The starting design is a nanobody of 121 residues, directed at a HigB family toxin from a type II toxin-antitoxin system of a Candidatus Sumerlaeota bacterium. It rests against a largely helical stretch near the toxin's N terminus, using its framework as well as all three CDR loops. Every structure and every binding outcome described here is a computational prediction, not a measurement.

Target: MHIISKTHIKKFAAENPQSLPAMEHIIDMLQRAKWKNVNEVRAIFPHADEVEVKSGRKVVVLNAGGNNWRVVVSFHYDRQKAFVLKIMSHAEYSRMKWKKVL

Starting nanobody: EVQLVESGGGLVQAGGFLRLSCELRGSTSGRYVMAWFRQAPGKEREFVAGMFSSAIYAEFVKGRFTISRDNAKSTVYLQMSSLKPEDTAIYFCARFGYDYDTGSPTSNSYWGRGTQVTVSS

Residues are numbered sequentially along each chain, without an antibody numbering scheme. The nanobody's framework residues Phe37 and Phe47 lie against the target's Pro17, and Phe47 also reaches Ala14. In CDR1, Val33 covers the target's Leu20, Pro21 and Glu24, while Arg31 sits near the like charge of the target's Arg32. CDR2 spans the surface from Lys10 to Asp28, and CDR3 meets Pro21, His25, Met29 and the loop at Gly66. Each variant is compared with its parent, the best design up to that point.

The first mutation is Ile56Glu, in CDR2, where the isoleucine rests against the target's Lys10, Ala13 and Ala14. The modelled interaction gets weaker, and the variant has no reliable placement on the target. A nearby lysine might seem to invite an acid, but two alanines and the hydrocarbon stem of a lysine probably make a better seat for a nonpolar group.

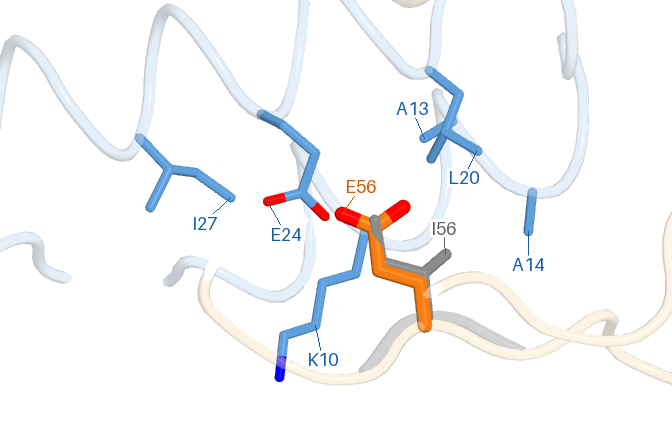
Ile56Glu laid onto the parent's pose near Lys10, Ala13 and Ala14, with the old side chain in gray, the new one in orange and target residues in blue. The close-ups each come from a single predicted structure, whose polar contacts are dashed; only those that persist from model to model count as bonds in the text.

Ser53Pro replaces a CDR2 serine that hydrogen bonds to the target's Glu24. This greatly weakens the modelled interaction, and no convincing complex emerges. Proline has neither a hydroxyl nor a backbone NH to offer the carboxylate, and its ring may also force the loop out of shape.

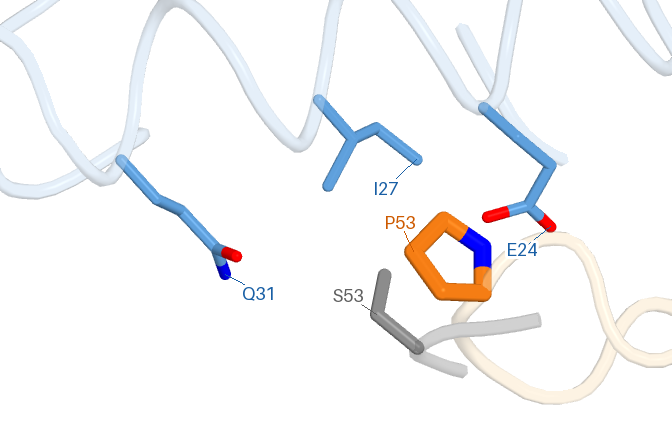
Ser53Pro laid onto the parent's pose, with the target's Glu24, Ile27 and Gln31.

Ala58Ile enlarges a CDR2 residue that only grazes the target's Ala14. The modelled interaction is about as strong as before. Ile58 does reach Lys10 and Ala14, the nanobody's Ile56 picks up Lys6 and Ile27, and its Tyr100 picks up Asp28. Added contact evidently need not bring a gain, and Ala58 stays.

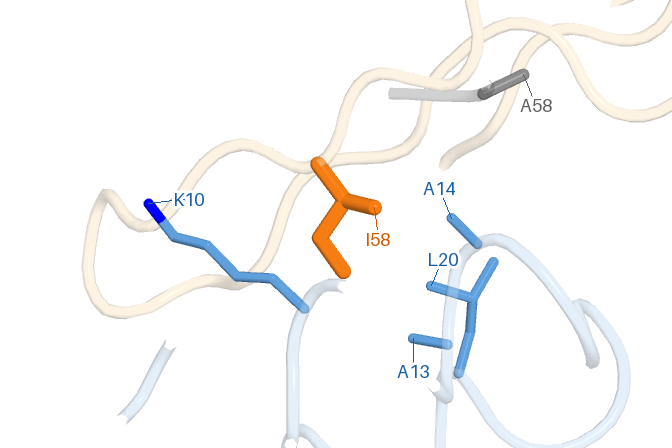
Ala58Ile beside the target's Lys10, Ala13, Ala14 and Leu20, with the parent laid onto the new pose.

In Phe52Leu, the CDR2 ring being replaced lies against two target acids, Glu24 and Asp28. The modelled interaction gets stronger, and this variant becomes the parent. The nanobody shifts, placing Leu52 against Pro21 and Glu24. Its Ser54 now hydrogen bonds to Glu24, Thr102 makes a backbone-to-backbone bond with Gly65, and Pro105 meets Gln18. Arg31 escapes its closeness to the target's Arg32, although Val33 loses Glu24 and Tyr98 loses His25. The smaller side chain probably lets the whole binder settle more comfortably.

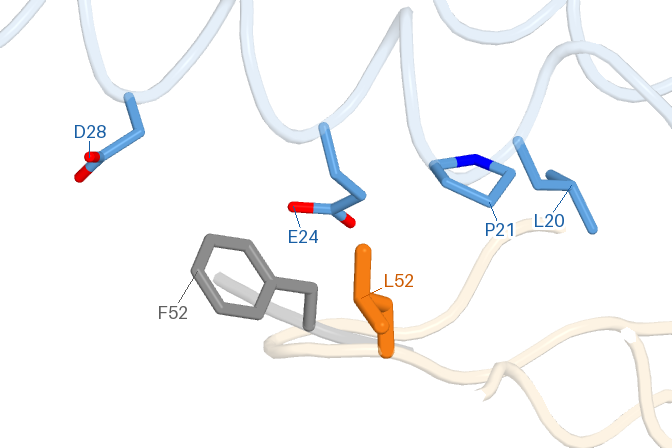
Phe52Leu with the target's Leu20, Pro21, Glu24 and Asp28.

Asp101Ser removes a charge from CDR3, at a residue that just brushes the target's His25. It makes no real difference to the modelled interaction. Ser101 finds no consistent partner, suggesting that this side chain matters little, and the parent keeps its aspartate.

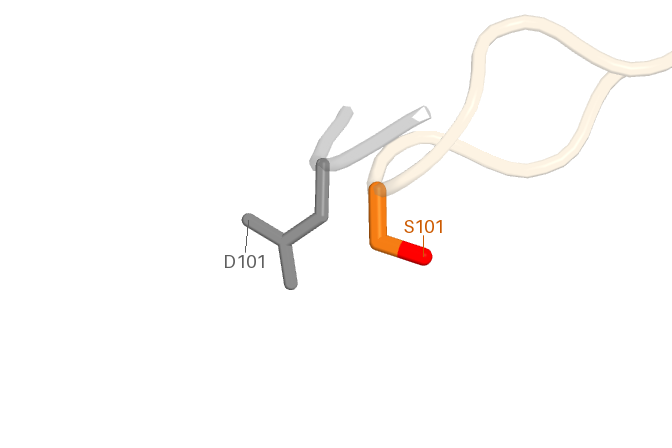
Asp101Ser, with no target residue near enough to be drawn.

Next door, Tyr100Thr replaces a CDR3 tyrosine that, in the current pose, has no lasting contact with the target. The result is a stronger modelled interaction, and Thr100 is carried forward. The threonine has no consistent contact either, so the contacts do not explain the gain. An effect on the shape of the loop is one possibility.

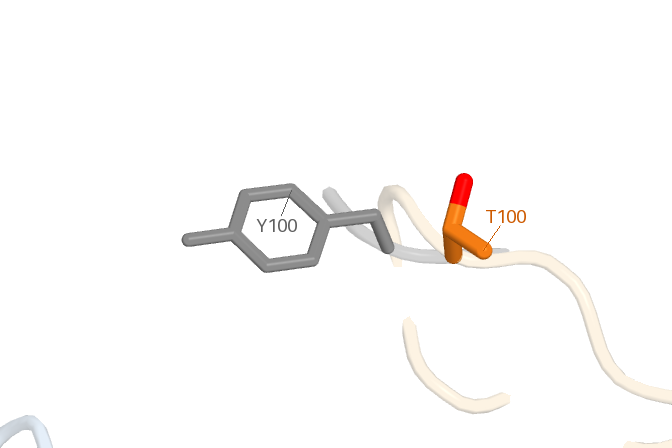
Tyr100Thr, with no target residue within drawing range.

Leu52Lys puts a positive charge where the leucine now nestles against the target's Leu20, Pro21 and Glu24. The modelled interaction becomes much weaker, and the nanobody cannot be placed with confidence. Although Glu24 is a possible partner for lysine, the rest of this spot is nonpolar, and burying a charge there likely costs more than a salt bridge could repay.

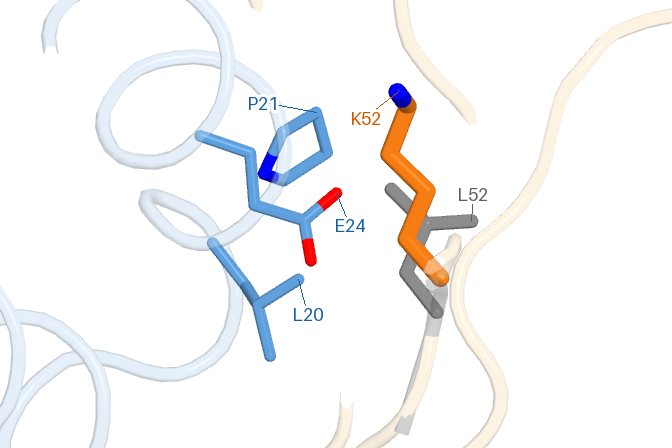
Leu52Lys with the target's Leu20, Pro21 and Glu24.

Pro105Ile changes a CDR3 proline that sits against the target's Gln18 and Trp69. Here the modelled interaction weakens sharply, leaving no dependable pose. Both residues are nonpolar, so the loss more likely reflects shape: proline restrains the backbone and offers a compact ring, and isoleucine does neither.

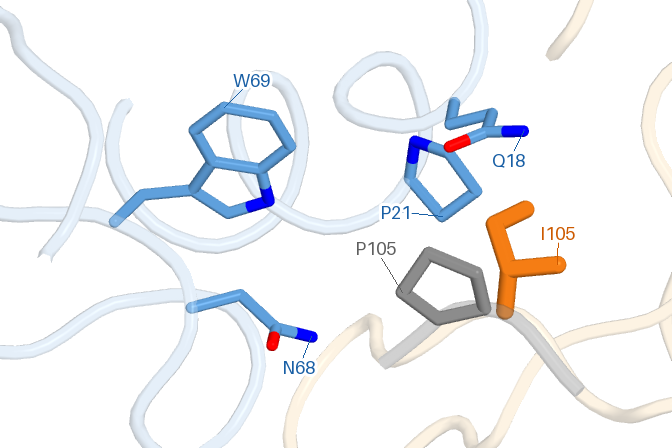
Pro105Ile with the target's Gln18, Pro21, Asn68 and Trp69.

Ser104Ala takes the hydroxyl off a CDR3 serine that hydrogen bonds to the backbone of the target's Gly65 and Gly66. The modelled interaction holds roughly steady. Ala104 simply leans on Gly65, which suggests that the serine's bonds add little net benefit. With nothing gained, Ser104 remains.

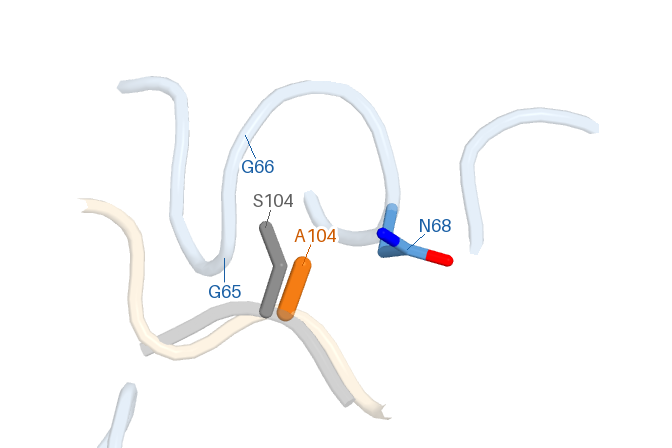
Ser104Ala beside the target's Gly65, Gly66 and Asn68.

Ser104His swaps the same glycine-binding serine for a ring. This time the modelled interaction gets weaker. His104 hydrogen bonds to the target's Asn68 in place of the two glycines. Since alanine does without the serine's bonds, the likelier problem is bulk so close to the target's loop.

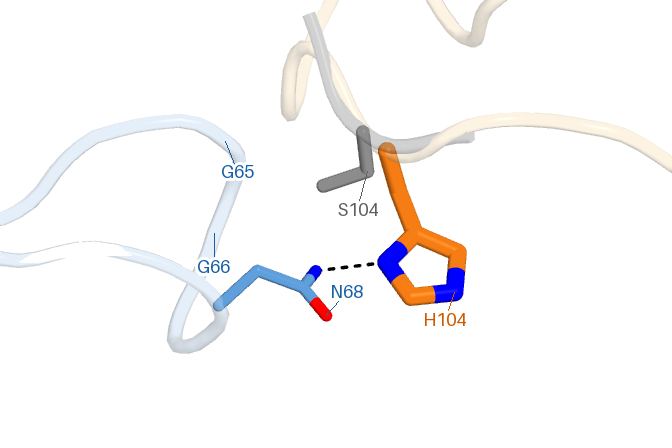
Ser104His beside the target's Gly65, Gly66 and Asn68.

Ser104Asp offers the backbone of those glycines a carboxylate instead of a hydroxyl. The variant has a weaker modelled interaction than its parent. Asp104 touches Gly65 and hydrogen bonds to both the Gly66 backbone and Asn68, but the nanobody's Thr102 loses its backbone bond with Gly65. Taken together, the substitutions suggest that position 104 suits a small, uncharged residue, whatever bonds a larger one can make.

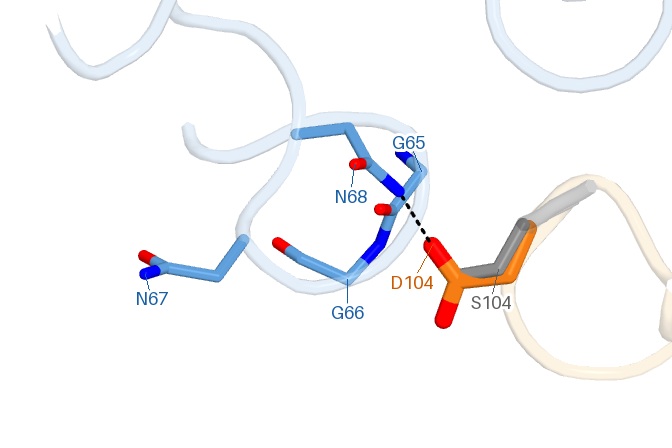
Ser104Asp with the target's loop from Gly65 to Asn68.

Back in CDR2, Leu52Tyr brings a phenol ring to the leucine's place against the target's Leu20, Pro21 and Glu24. The modelled interaction loses strength. Tyr52 touches the same three residues, yet the backbone bond between the nanobody's Thr102 and the target's Gly65 disappears. A larger side chain here may nudge the binder enough to disturb CDR3.

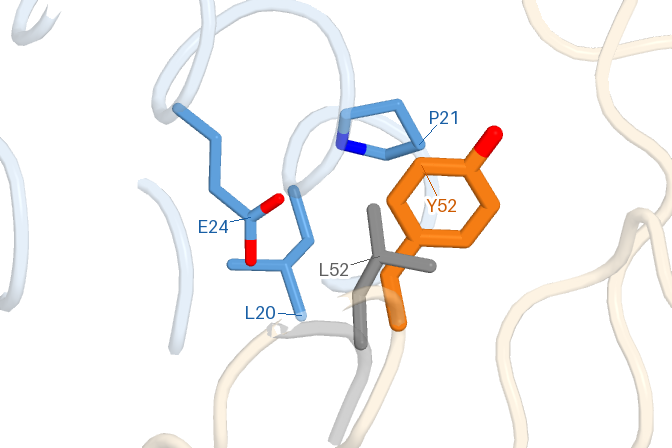
Tyrosine in place of Leu52, with the target's Leu20, Pro21 and Glu24.

Tyr98Asn replaces a CDR3 ring that lies against the target's Pro21. A much weaker modelled interaction follows, with no well-defined binding mode. Aromatic rings stack well on proline, and a short polar amide probably cannot cover that surface. The tyrosine may also help to support its own loop.

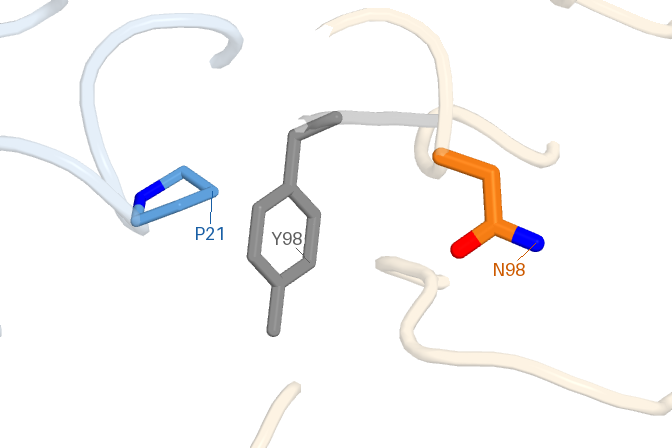
Tyr98Asn laid onto the parent's pose, next to the target's Pro21.

Ile56Ser shortens the CDR2 isoleucine, which in this parent contacts the target's Ala13 and Leu20. The modelled interaction gets far weaker. Ser56 makes only glancing contact with Pro17, and the damage spreads: the nanobody's Leu52 loses Leu20, and Ser53 loses a backbone hydrogen bond to Glu24. As with glutamate, a polar residue seems a poor substitute for the hydrophobic one that seats this part of CDR2.

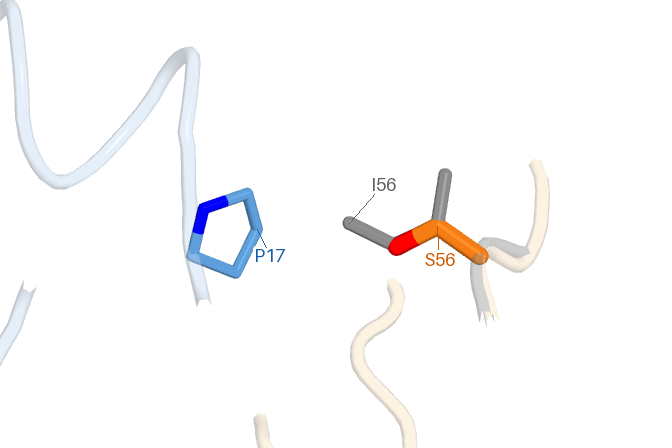
Ile56Ser near the target's Pro17, with the parent laid onto the new pose.

Ser54Trp puts a large aromatic group into CDR2, where the serine bonds to the target's Glu24 through both backbone and side chain. The modelled interaction grows stronger, making this variant the parent. The pose shifts, and Trp54 lies against Ile3, Lys6, Ile9, Lys10 and Ile27. The nanobody's Arg31 forms a salt bridge with Glu24, Val33 regains that residue, and Phe47 reaches Leu20. In exchange, Leu52 leaves Pro21, Ile56 leaves Leu20, and Ser104 loses its bond to Gly65. The likely benefit is that the indole covers a patch of isoleucines and lysine stems, while Glu24 finds a charged partner.

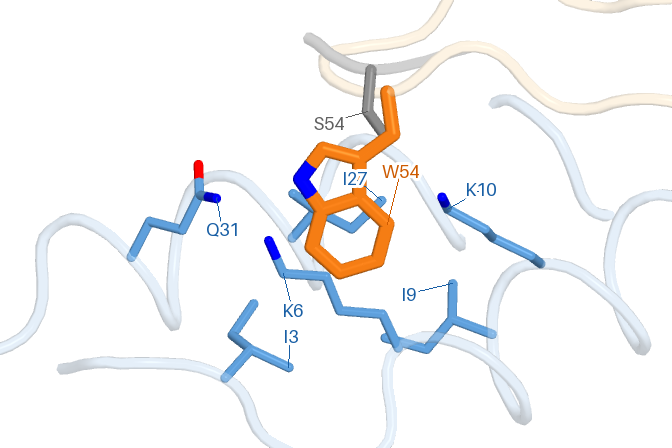
Ser54Trp among the target's Ile3, Lys6, Ile9, Lys10, Ile27 and Gln31, with the parent laid onto the new pose.

Leu52Phe restores the original residue in this changed setting, where the leucine touches the target's Leu20, Met23 and Glu24. The modelled interaction is far weaker for it. Phe52 keeps only Glu24. The nanobody's Arg31 loses its salt bridge, Ser53 its backbone bond to Glu24, and Trp54 its contact with Ile3. New backbone bonds from Asp101 to the target's His25 and from Gly103 to its Ala22 do not compensate. Once again, a ring appears to fit this position less well than leucine.

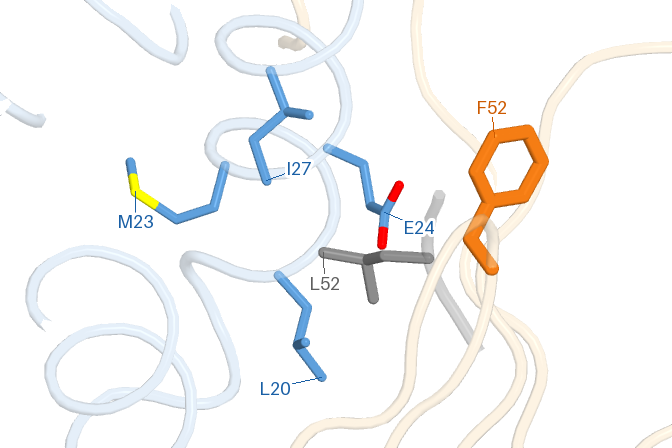
Leu52Phe with the target's Leu20, Met23, Glu24 and Ile27.

Thr102Asp adds a charge to CDR3, at a threonine now in only light contact with the target's His25, Gly65 and Gly66. The strength of the modelled interaction is essentially unchanged. Asp102 makes a backbone-to-backbone bond with Gly65, and the backbone of the neighboring Asp101 bonds to His25. Neither bond uses the new side chain, which may be why it matters so little, and Thr102 stays.

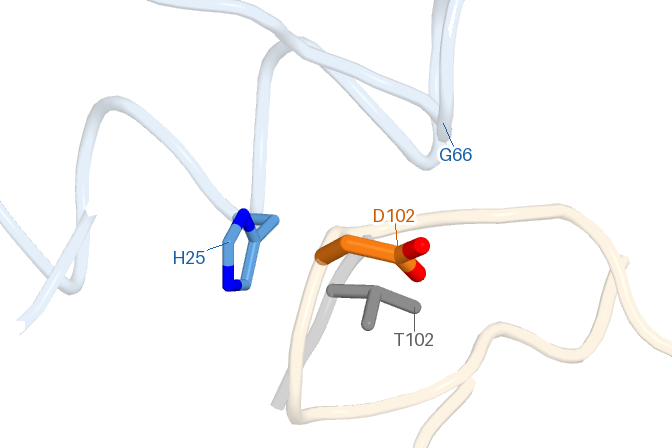
Thr102Asp with the target's His25 and Gly66.

The best design overall is Phe52Leu/Ser54Trp/Tyr100Thr. Its modelled interaction is much stronger than that of the starting nanobody, though the predicted interface is only moderately confident.

Final nanobody: EVQLVESGGGLVQAGGFLRLSCELRGSTSGRYVMAWFRQAPGKEREFVAGMLSWAIYAEFVKGRFTISRDNAKSTVYLQMSSLKPEDTAIYFCARFGYDTDTGSPTSNSYWGRGTQVTVSS

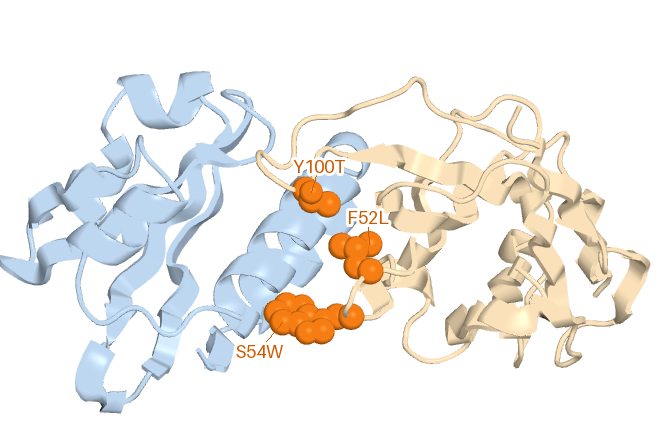
The whole final complex, with the target in pale blue, the nanobody in pale orange and the side chains that differ from the start as orange spheres.

For this target, the predictions favor a binder that covers the helical surface with well-fitted nonpolar side chains. In CDR2, that means tryptophan at 54 for the patch around the target's Ile3, Ile9 and Ile27, leucine at 52 against Leu20 and Met23, and a hydrophobic residue such as isoleucine at 56 over Ala13 and Ala14. The nanobody's Val33, Phe37, Phe47 and Phe96 extend this cover across Pro17 and Leu20, although none of them was varied. The main polar anchor is the target's Glu24, held by the binder's Ser53 and Arg31.

In CDR3, the predictions favor keeping Tyr98 against the target's Pro21, proline at 105, and serine or alanine at 104 beside the glycine loop. Threonine is preferred to tyrosine at 100, where its backbone bonds to the target's His25 in the final model. Positions 58, 101 and 102 are indifferent to the substitutions tried. The changes to avoid are a ring or a positive charge at 52, proline at 53, a polar residue at 56, a short polar one at 98, and bulk or a negative charge at 104. Throughout, a good fit appears to count for more than extra hydrogen bonds or a nearby opposite charge.